Reading a nanobody interface on a site-specific integrase

A tryptophan set among aspartates in a loop marks the site on this target, a site-specific integrase from Chitinibacteraceae. The binder is a 122-residue nanobody. Every structure here, and every gain, loss or tie, is computed rather than measured.

Target sequence: MNRDLTEDELRRLFKCLKNHRADPLARRDLAVYQFLNETGLRINEFAQTTKGDARQWIQNARLFIAASRRKGVRTQAGRIERRDHSYLLNQTASNALRELLTLNEQQMRSQGDLWDDDCPLVVAKTGAALSVRSYQARLQGWANQAGLPAGISPHCFRHTVAQRTRRQTVASDPFLQVAYKLGQSARASAMLYSKPSRQELEAEAERLEGHRGGRTPKREFLRGMHA

Starting nanobody: QVQLVESGGGSAQPGGSLRLSCAVSGSIFSLRELGWFRQAPGKQRELVARINKRRDKTNYADSVKGRFTISRDNGWNTVYLQSNSLKPEDSAVYYCNVLAKTAGSRLYESYWGQGTQVTVSS

Predicted structure:
């Protein structure tokens, strides 16, 4: 549940959805997962996104979620704070939003409705925003069909984005960079993503004990630790 | 805060008719759609009919076209479903649904009644 997705898991998931692209719901879900995989946006924040939001974000190449729409976070002083979240959109995220807008227009036209900016970007059959529970259930269904382990949730994309950003940034404080991208405190990012994986710890153990007993340490663990 | 109360359900013979009503009340800032859904045992809830307020346009499930007619009062406080030529396959719990926004809400939300049973003898 609270783990990142491997590149292989992402490829399997996306391939499964692409194989079903004749189904508009599969096209929709693919675009949602592509957007989450690029942005790490929380599913409850994404679920409240409107067509107007998407158009504005595409135009500005930047997502923006006002503090009033965000869950507060506890500070070191114990207070609850709410912050605006703003971050650049890359081309993949922008293209996912364009696909979602196209699918929304097709759905709303078939229902005889001409909503504009206040329409949810992703709608249920009733016209209301697709629920967080529905996003979770649909993703679990696609993950199962793609042969992925149980427990895949939309938050897995957020963890994936956090780890990708930590590994790829050249900034002097990787956890601040993660916090900036995800709209969270730098302390929260450090707490969640500073720990080595079990595999990294075992690789270091192998290096340490190999020095005494002739075993060769795993290089992947040491590469991650040299930074 | 938004309340929907269905009435008019019951038993009917094949070929018979029932008129369902749904009274809508509560603090509604903006109303978008009113309609009826139904759910038979072991099946998923499905759309029966709805009206889009802005366009005053109706939409019907294929299974009920020509037999069912959705309507509403001038104030949009009551929605009706005139269900004619009833068949045993129309037996289900019928739910009133409103897509509406309350004050301070960013998005339209779906509100549901408790449901009213319609039973058509086989």
């Amino acid at each position: 549940m609270n783990r990142d997705l491997t590149e292989d898991e992402l490829r399997r998931l996306f391939k499964c959805l692409k194989n079903h692209r004749a189904d508009p719901l599969a096209r929709r879900d693919l675009a949602v997962y592509q957007f989450l995989n690029e942005t790490g946006l929380r599913i409850n924040e994404f679920a409240q996104t409107t067509k107007g939001d998407a158009r504005q974000w595409i135009q500005n190449a930047r997502l923006f979620i006002a503090a009033s729409r965000r869950k507060g976070v506890r500070t070191q002083a114990g207070r609850i704070e709410r912050r605006d979240h703003s971050y650049l959109l890359n081309q993949t995220a922008s293209n996912a939003l364009r696909e979602l807008l196209t699918l929304n227009e097709q759905q709303m036209r078939s229902q005889g409705d001409l909503w504009d900016d206040d329409c949810p970007l992703v709608v249920a059959k009733t016209g209301a925003a697709l629920s967080v529970r529905s996003y979770q259930a649909r993703l679990q269904g696609w993950a199962n069909q793609a042969g992925l382990p149980a427990g895949i949730s939309p938050h897995c994309f957020r963890h994936t984005v956090a780890q990708r950003t930590r590994r790829q940034t050249v900034a002097s404080d990787p956890f601040l960079q993660v916090a900036y991208k995800l709209g969270q405190s730098a302390r929260a990012s450090a707490m969640l993503y500073s720990k080595p994986s079990r595999q990294e710890l075992e690789a270091e153990a192998e290096r340490l004990e190999g020095h005494r007993g002739g075993r060769t340490p795993k290089r992947e663990f040491l590469r991650g630790m040299h930074a | 805060q938004v309340q929907l109360v269905e009435s008019g359900g019951g038993s009917a013979q094949p070929g018979g008719s029932l008129r369902l009503s749904c009274a809508v009340s509560g603090s509604i800032f903006s109303l978008r759609e009113l309609g009826w859904f139904r759910q038979a045992p072991g099946k998923q809830r499905e759309l029966v009919a709805r009206i889009n307020k802005r366009r005053d346009k109706t939409n019907y499930a294929d299974s009920v076209k020509g037999r069912f007619t959705i309507s509403r009062d001038n104030g949009w406080n009551t929605v009706y479903l005139q269900s004619n030529s009833l068949k045993p396959e129309d037996s289900a719990v019928y739910y009133c649904n409103v897509l509406a926004k309350t004050a301070g809400s960013r998005l339209y939300e779906s509100y549901w009644g408790q449901g009213t049973q319609v039973t058509v003898s086989s």

Numbering runs sequentially along each chain and follows no antibody scheme. Each mutant is made from the incumbent, the best design so far, and compared with it.

Problem: How does N52K/L99Y/R106D/L107Q change affinity for the target?

Solution: It is predicted to lower it. In the incumbent, Asn52 in CDR2 hydrogen-bonds to target Asp113. In CDR3, Leu99 rests on target Gly127 and Ala128, Arg106 forms a salt bridge with target Asp53, and Leu107 lies against target Gln48. The mutant cannot be placed reliably, and no single mutation can be blamed.

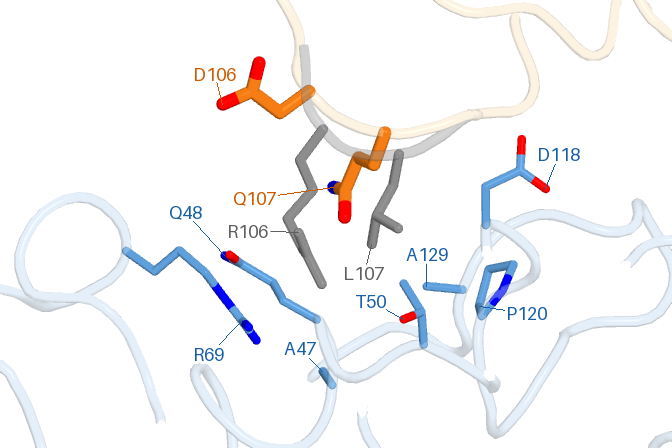
R106D/L107Q is overlaid on the earlier pose near target Gln48 and Arg69, with old side chains gray, new ones orange and target residues blue. The close-ups each come from a single predicted structure, whose polar contacts are dashed; the text counts only contacts that most of the models share.

Problem: Is R32K/R106L better than, worse than or the same as the incumbent for binding?

Solution: Worse, by prediction. Arg32 in CDR1 pairs with target Asp113. Lysine keeps that charge but offers fewer hydrogen bonds, while leucine at binder position 106 cannot pair with target Asp53. Either change could matter, and the mutant's pose is uncertain.

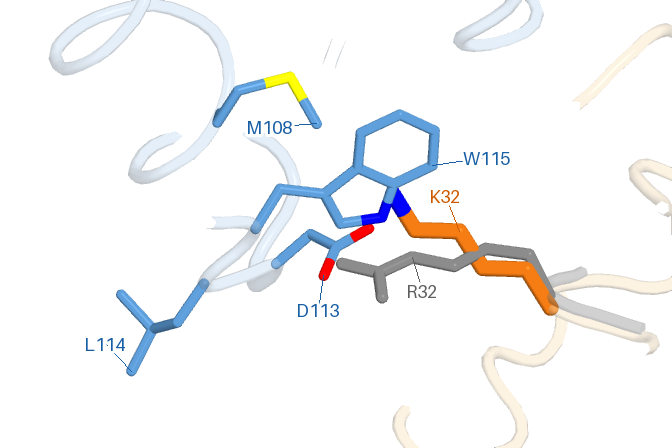
R32K is overlaid on the earlier pose beside target Asp113, Leu114 and Trp115.

Problem: Tighter or looser binding after R106D?

Solution: Looser, as modelled. Binder Arg106 lies against target Arg69 despite their like charges, so an acid might seem suitable. However, aspartate is much shorter and could repel target Asp53, which plausibly outweighs any attraction. No dependable pose emerges to confirm this.

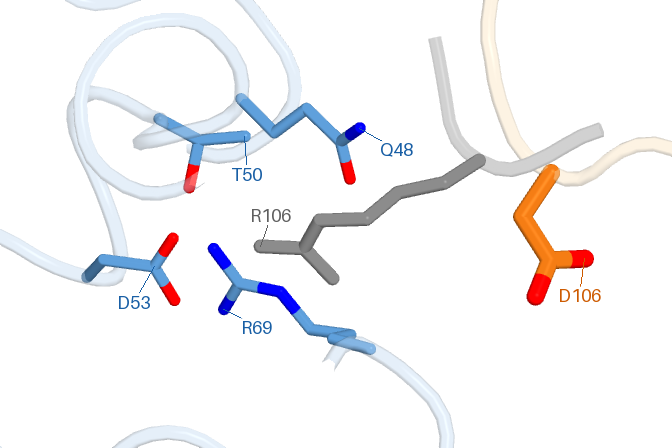
R106D is overlaid on the earlier pose near target Asp53 and Arg69.

Problem: Does K57T/N59Y strengthen, weaken or preserve binding?

Solution: It strengthens it, by this estimate, and the mutant becomes the incumbent. Neither original CDR2 residue has a steady target contact, nor does the new Thr57, but Tyr59 just reaches target Ser110. The larger ring may extend the interface, though the two mutations are not separated.

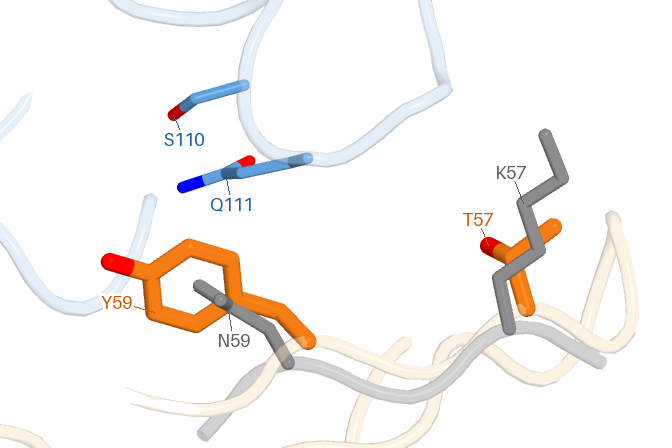
K57T/N59Y is shown with target Ser110 and Gln111.

Problem: Would R32V/N52M/R54N/Y108N bind less well than the incumbent?

Solution: Yes, it is expected to bind less well. Binder Arg32 and Asn52 both engage target Asp113, Arg32 and CDR3 Tyr108 lean on target Trp115, and CDR2 Arg54 grazes target Asp116. Valine and methionine cannot reproduce the polar bonds, a possible cause, but the mutant has no trustworthy pose.

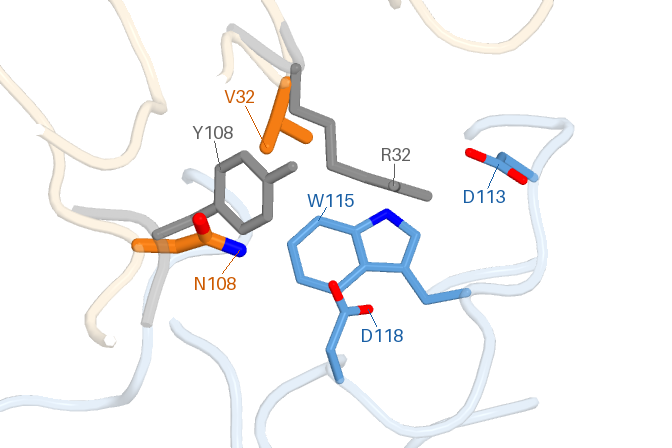
R32V/Y108N is overlaid on the earlier pose around target Asp113, Trp115 and Asp118.

Problem: Does R54I/E109M affect how the nanobody binds?

Solution: It doesn't appear to in the prediction, so the incumbent stays. Ile54 gives up the arginine's faint contact with target Asp116, and Met109 in CDR3 brushes target Ala128 just as glutamate does. Both binder positions seem peripheral.

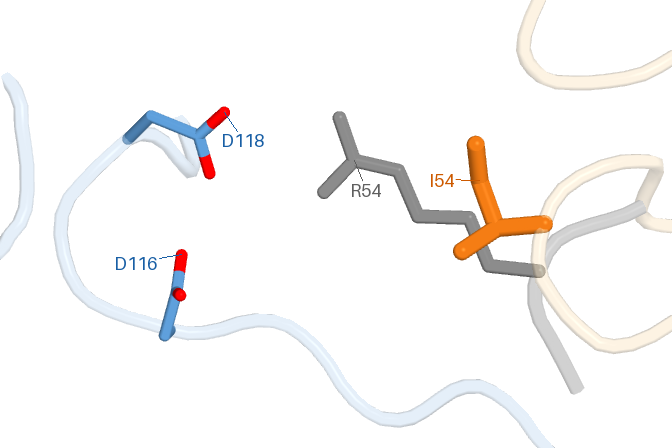
R54I is shown near target Asp116 and Asp118.

Problem: How does N97S change affinity?

Solution: It probably lowers it, according to the computation. Asn97 in CDR3 only skims target Thr126, and the serine mutant cannot be positioned with confidence. So light a contact does not explain the loss.

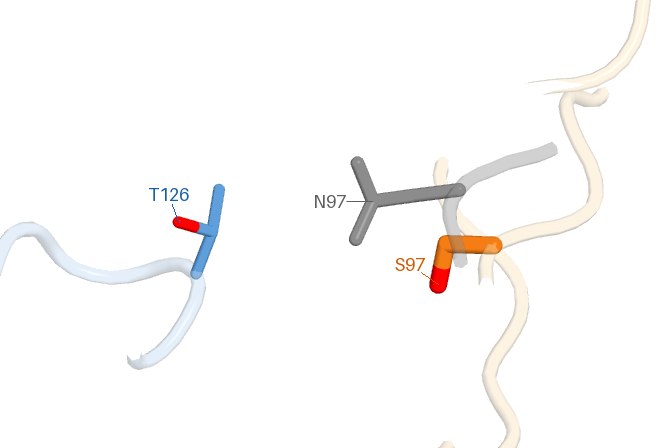
N97S is shown beside target Thr126.

Problem: Is N52I/R55M better, worse or the same for binding?

Solution: Far worse, as predicted. In CDR2, Asn52 hydrogen-bonds to target Asp113, and Arg55 lightly meets target Gly112 through Leu114. Removing a hydrogen-bond donor and a positive charge together may suit this acidic loop poorly. The mutant's pose is unresolved, and neither mutation is tested alone.

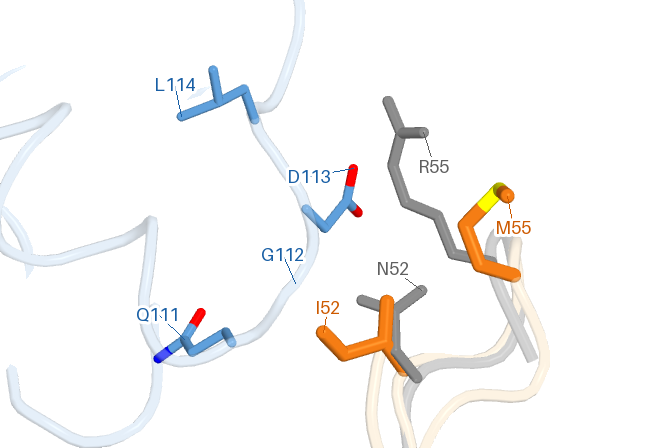
N52I/R55M is overlaid on the earlier pose along target Gln111 through Leu114.

Problem: Tighter or looser after T57D/R106G?

Solution: Much looser, by prediction, with no reliable pose. Binder Thr57 has no steady partner, whereas Arg106 pairs with target Asp53, lies along target Arg69 and hydrogen-bonds to the backbone of target Gln48. Glycine has no side chain to do any of this, although adding an acid at binder position 57 may also cost something.

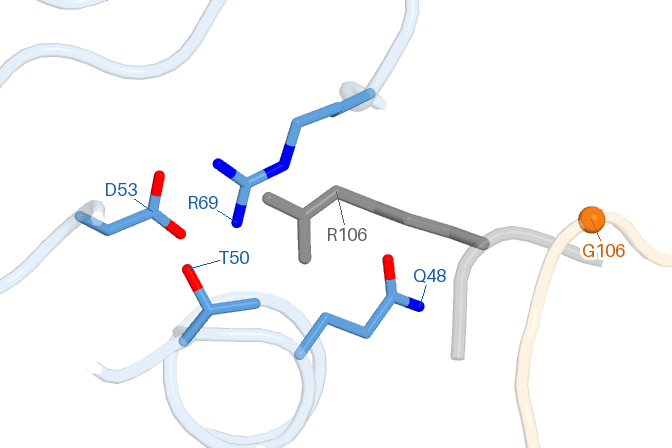
R106G is overlaid on the earlier pose near target Gln48, Asp53 and Arg69.

Problem: At a best estimate, does R32Y strengthen, weaken or preserve binding?

Solution: It greatly weakens predicted binding. Binder Arg32 offers both a charge to target Asp113 and a flat surface to target Trp115. Tyrosine is flat but neutral, and its mutant finds no convincing pose, suggesting that a ring cannot stand in for the flexible, charged arginine.

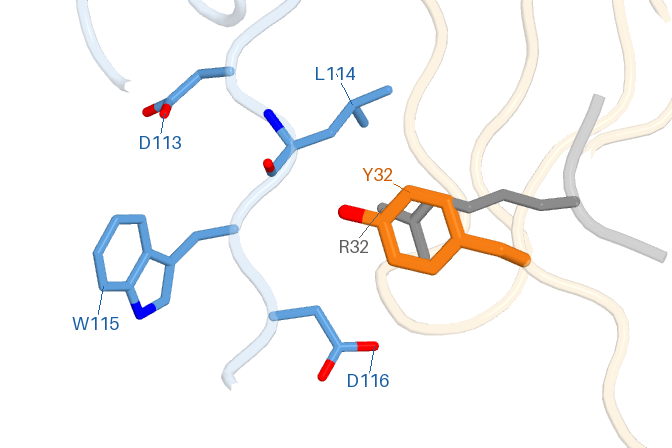
R32Y is shown with target Asp113 through Asp116.

Problem: Would R55K/Y59N/R106T/L107I bind less well than the incumbent?

Solution: Yes, far less well, as modelled. Threonine cannot replace the salt bridge from binder Arg106 to target Asp53. The mutant also removes Tyr59 beside target Ser110, reshapes Leu107 against target Gln48 and alters Arg55 near the acidic loop. Its placement is uncertain, and the blame may be shared.

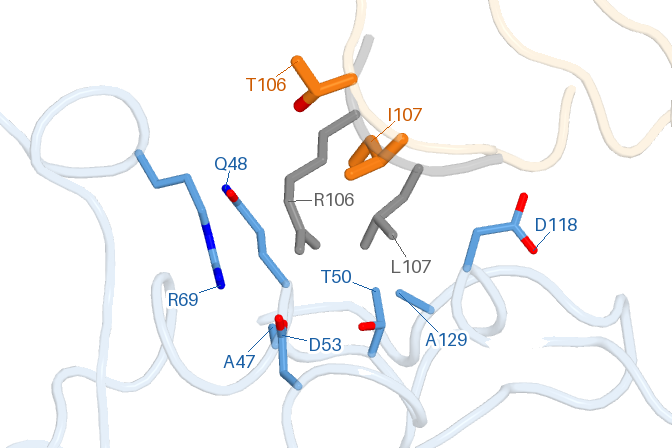
R106T/L107I is overlaid on the earlier pose near target Gln48, Asp53 and Arg69.

Problem: Does N52K/L107Y affect binding?

Solution: It seems to: computed binding weakens sharply. Lysine might attract target Asp113, but it is longer than the binder's hydrogen-bonding Asn52, and tyrosine is bulkier than the Leu107 lying on target Gln48. Crowding is possible at either spot, though there is no firm pose to check.

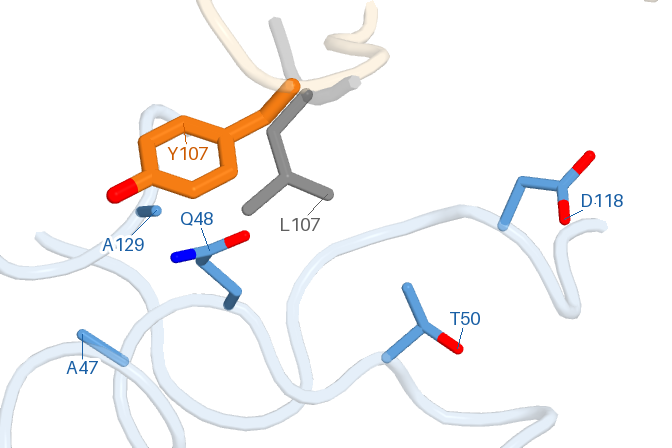
L107Y is shown near target Ala47, Gln48 and Thr50.

Problem: How does E33Q change affinity?

Solution: It is predicted to raise it, and the mutation is kept. Glu33 in CDR1 only brushes target Thr126, and in the starting design it sits near the like charge of target Asp113. Gln33 hydrogen-bonds to that aspartate, while binder Arg32 gains a hydrogen bond to the backbone of target Leu114. The neutral amide likely relieves repulsion at almost no change in size.

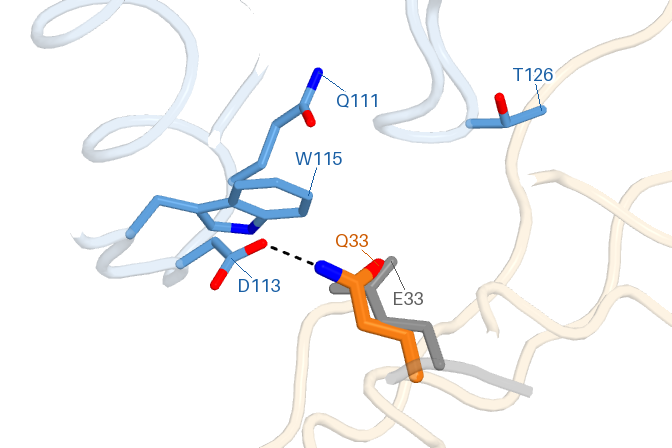
E33Q is shown with target Asp113, Trp115 and Thr126.

Problem: Is R32W/N97T better, worse or the same for binding?

Solution: Far worse, by prediction, and its pose is unclear. Binder Arg32 now engages target Asp113, Leu114 and Trp115, a combination that bulky, neutral tryptophan is unlikely to match. Binder Asn97, at the edge of target Thr126, has also proved sensitive, so both mutations may contribute.

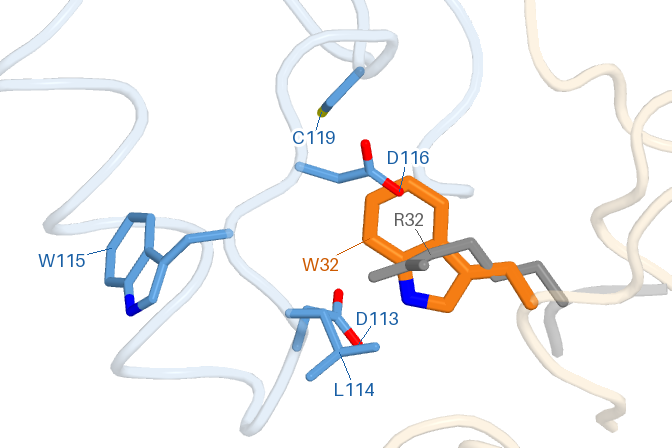
R32W is shown with target Asp113, Leu114 and Trp115.

Problem: Tighter or looser after Q33I/N52I/Y108H/S110A?

Solution: Tighter, as modelled, and this mutant becomes the incumbent. Two hydrogen bonds to target Asp113 disappear: Ile52 now presses against that residue, and Ile33 grazes it and target Thr126. His108 trades the tyrosine's packing on target Trp115 for light contacts with target Trp115, Asp118 and Ala128. Ala110 in CDR3 rests on target Thr126, as the serine does, and binder Lys101 loses a salt bridge to target Asp118. These contacts do not readily explain the gain, though a better nonpolar fit is possible. N52I also appears in a much poorer mutant, so its companions evidently matter.

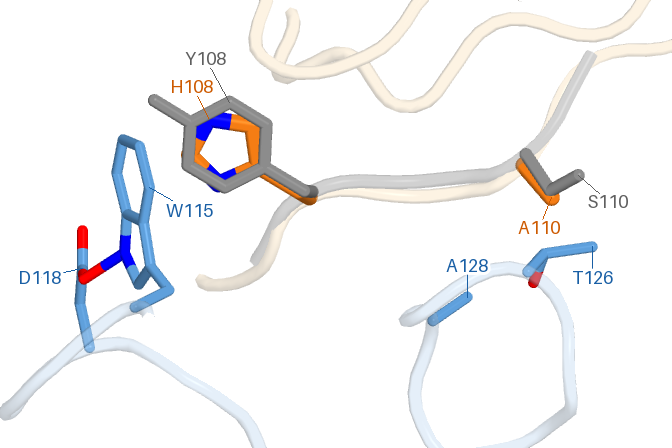
Y108H/S110A is shown with target Trp115, Asp118, Thr126 and Ala128.

The best design overall carries Q33I/N52I/K57T/N59Y/Y108H/S110A. It is predicted to bind far better than the start, with moderate confidence in its modelled interface.

Final nanobody: QVQLVESGGGSAQPGGSLRLSCAVSGSIFSLRILGWFRQAPGKQRELVARIIKRRDTTYYADSVKGRFTISRDNGWNTVYLQSNSLKPEDSAVYYCNVLAKTAGSRLHEAYWGQGTQVTVSS

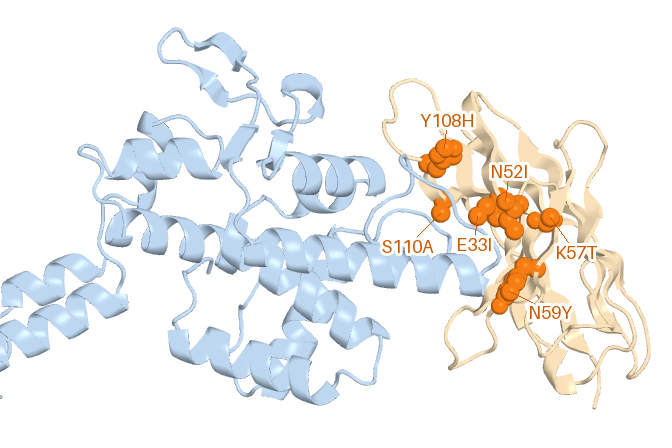
The whole final complex shows the target in pale blue and the binder in pale orange, with side chains that differ from the start as orange spheres.

The predictions favor keeping two binder arginines. Arg106 reaches target Asp53, Gln48 and Arg69. Arg32 lies on target Trp115, although its earlier salt bridge to target Asp113 is not seen in the final model. Every mutant replacing either arginine fares worse.

Around them, the models favor nonpolar and aromatic packing: binder Phe37, Ala110 and Trp112 on target Thr126, Leu99 on target Gly127 and Ala128, and Leu107 on target Gln48. Binder Tyr59 ends up against target Ser110 and Gln111, hydrogen-bonding to the serine's backbone, while binder Arg45 and Arg50 hydrogen-bond with target Lys125.

Facing target Asp113, the predictions prefer neutral residues at binder positions 33 and 52, either amides or, in the final combination, isoleucines. Binder positions 54 and 109 appear tolerant. The predictions argue against an acid at binder position 33, an aromatic ring at 32, a shorter or acidic side chain at 106, and replacing Asn97.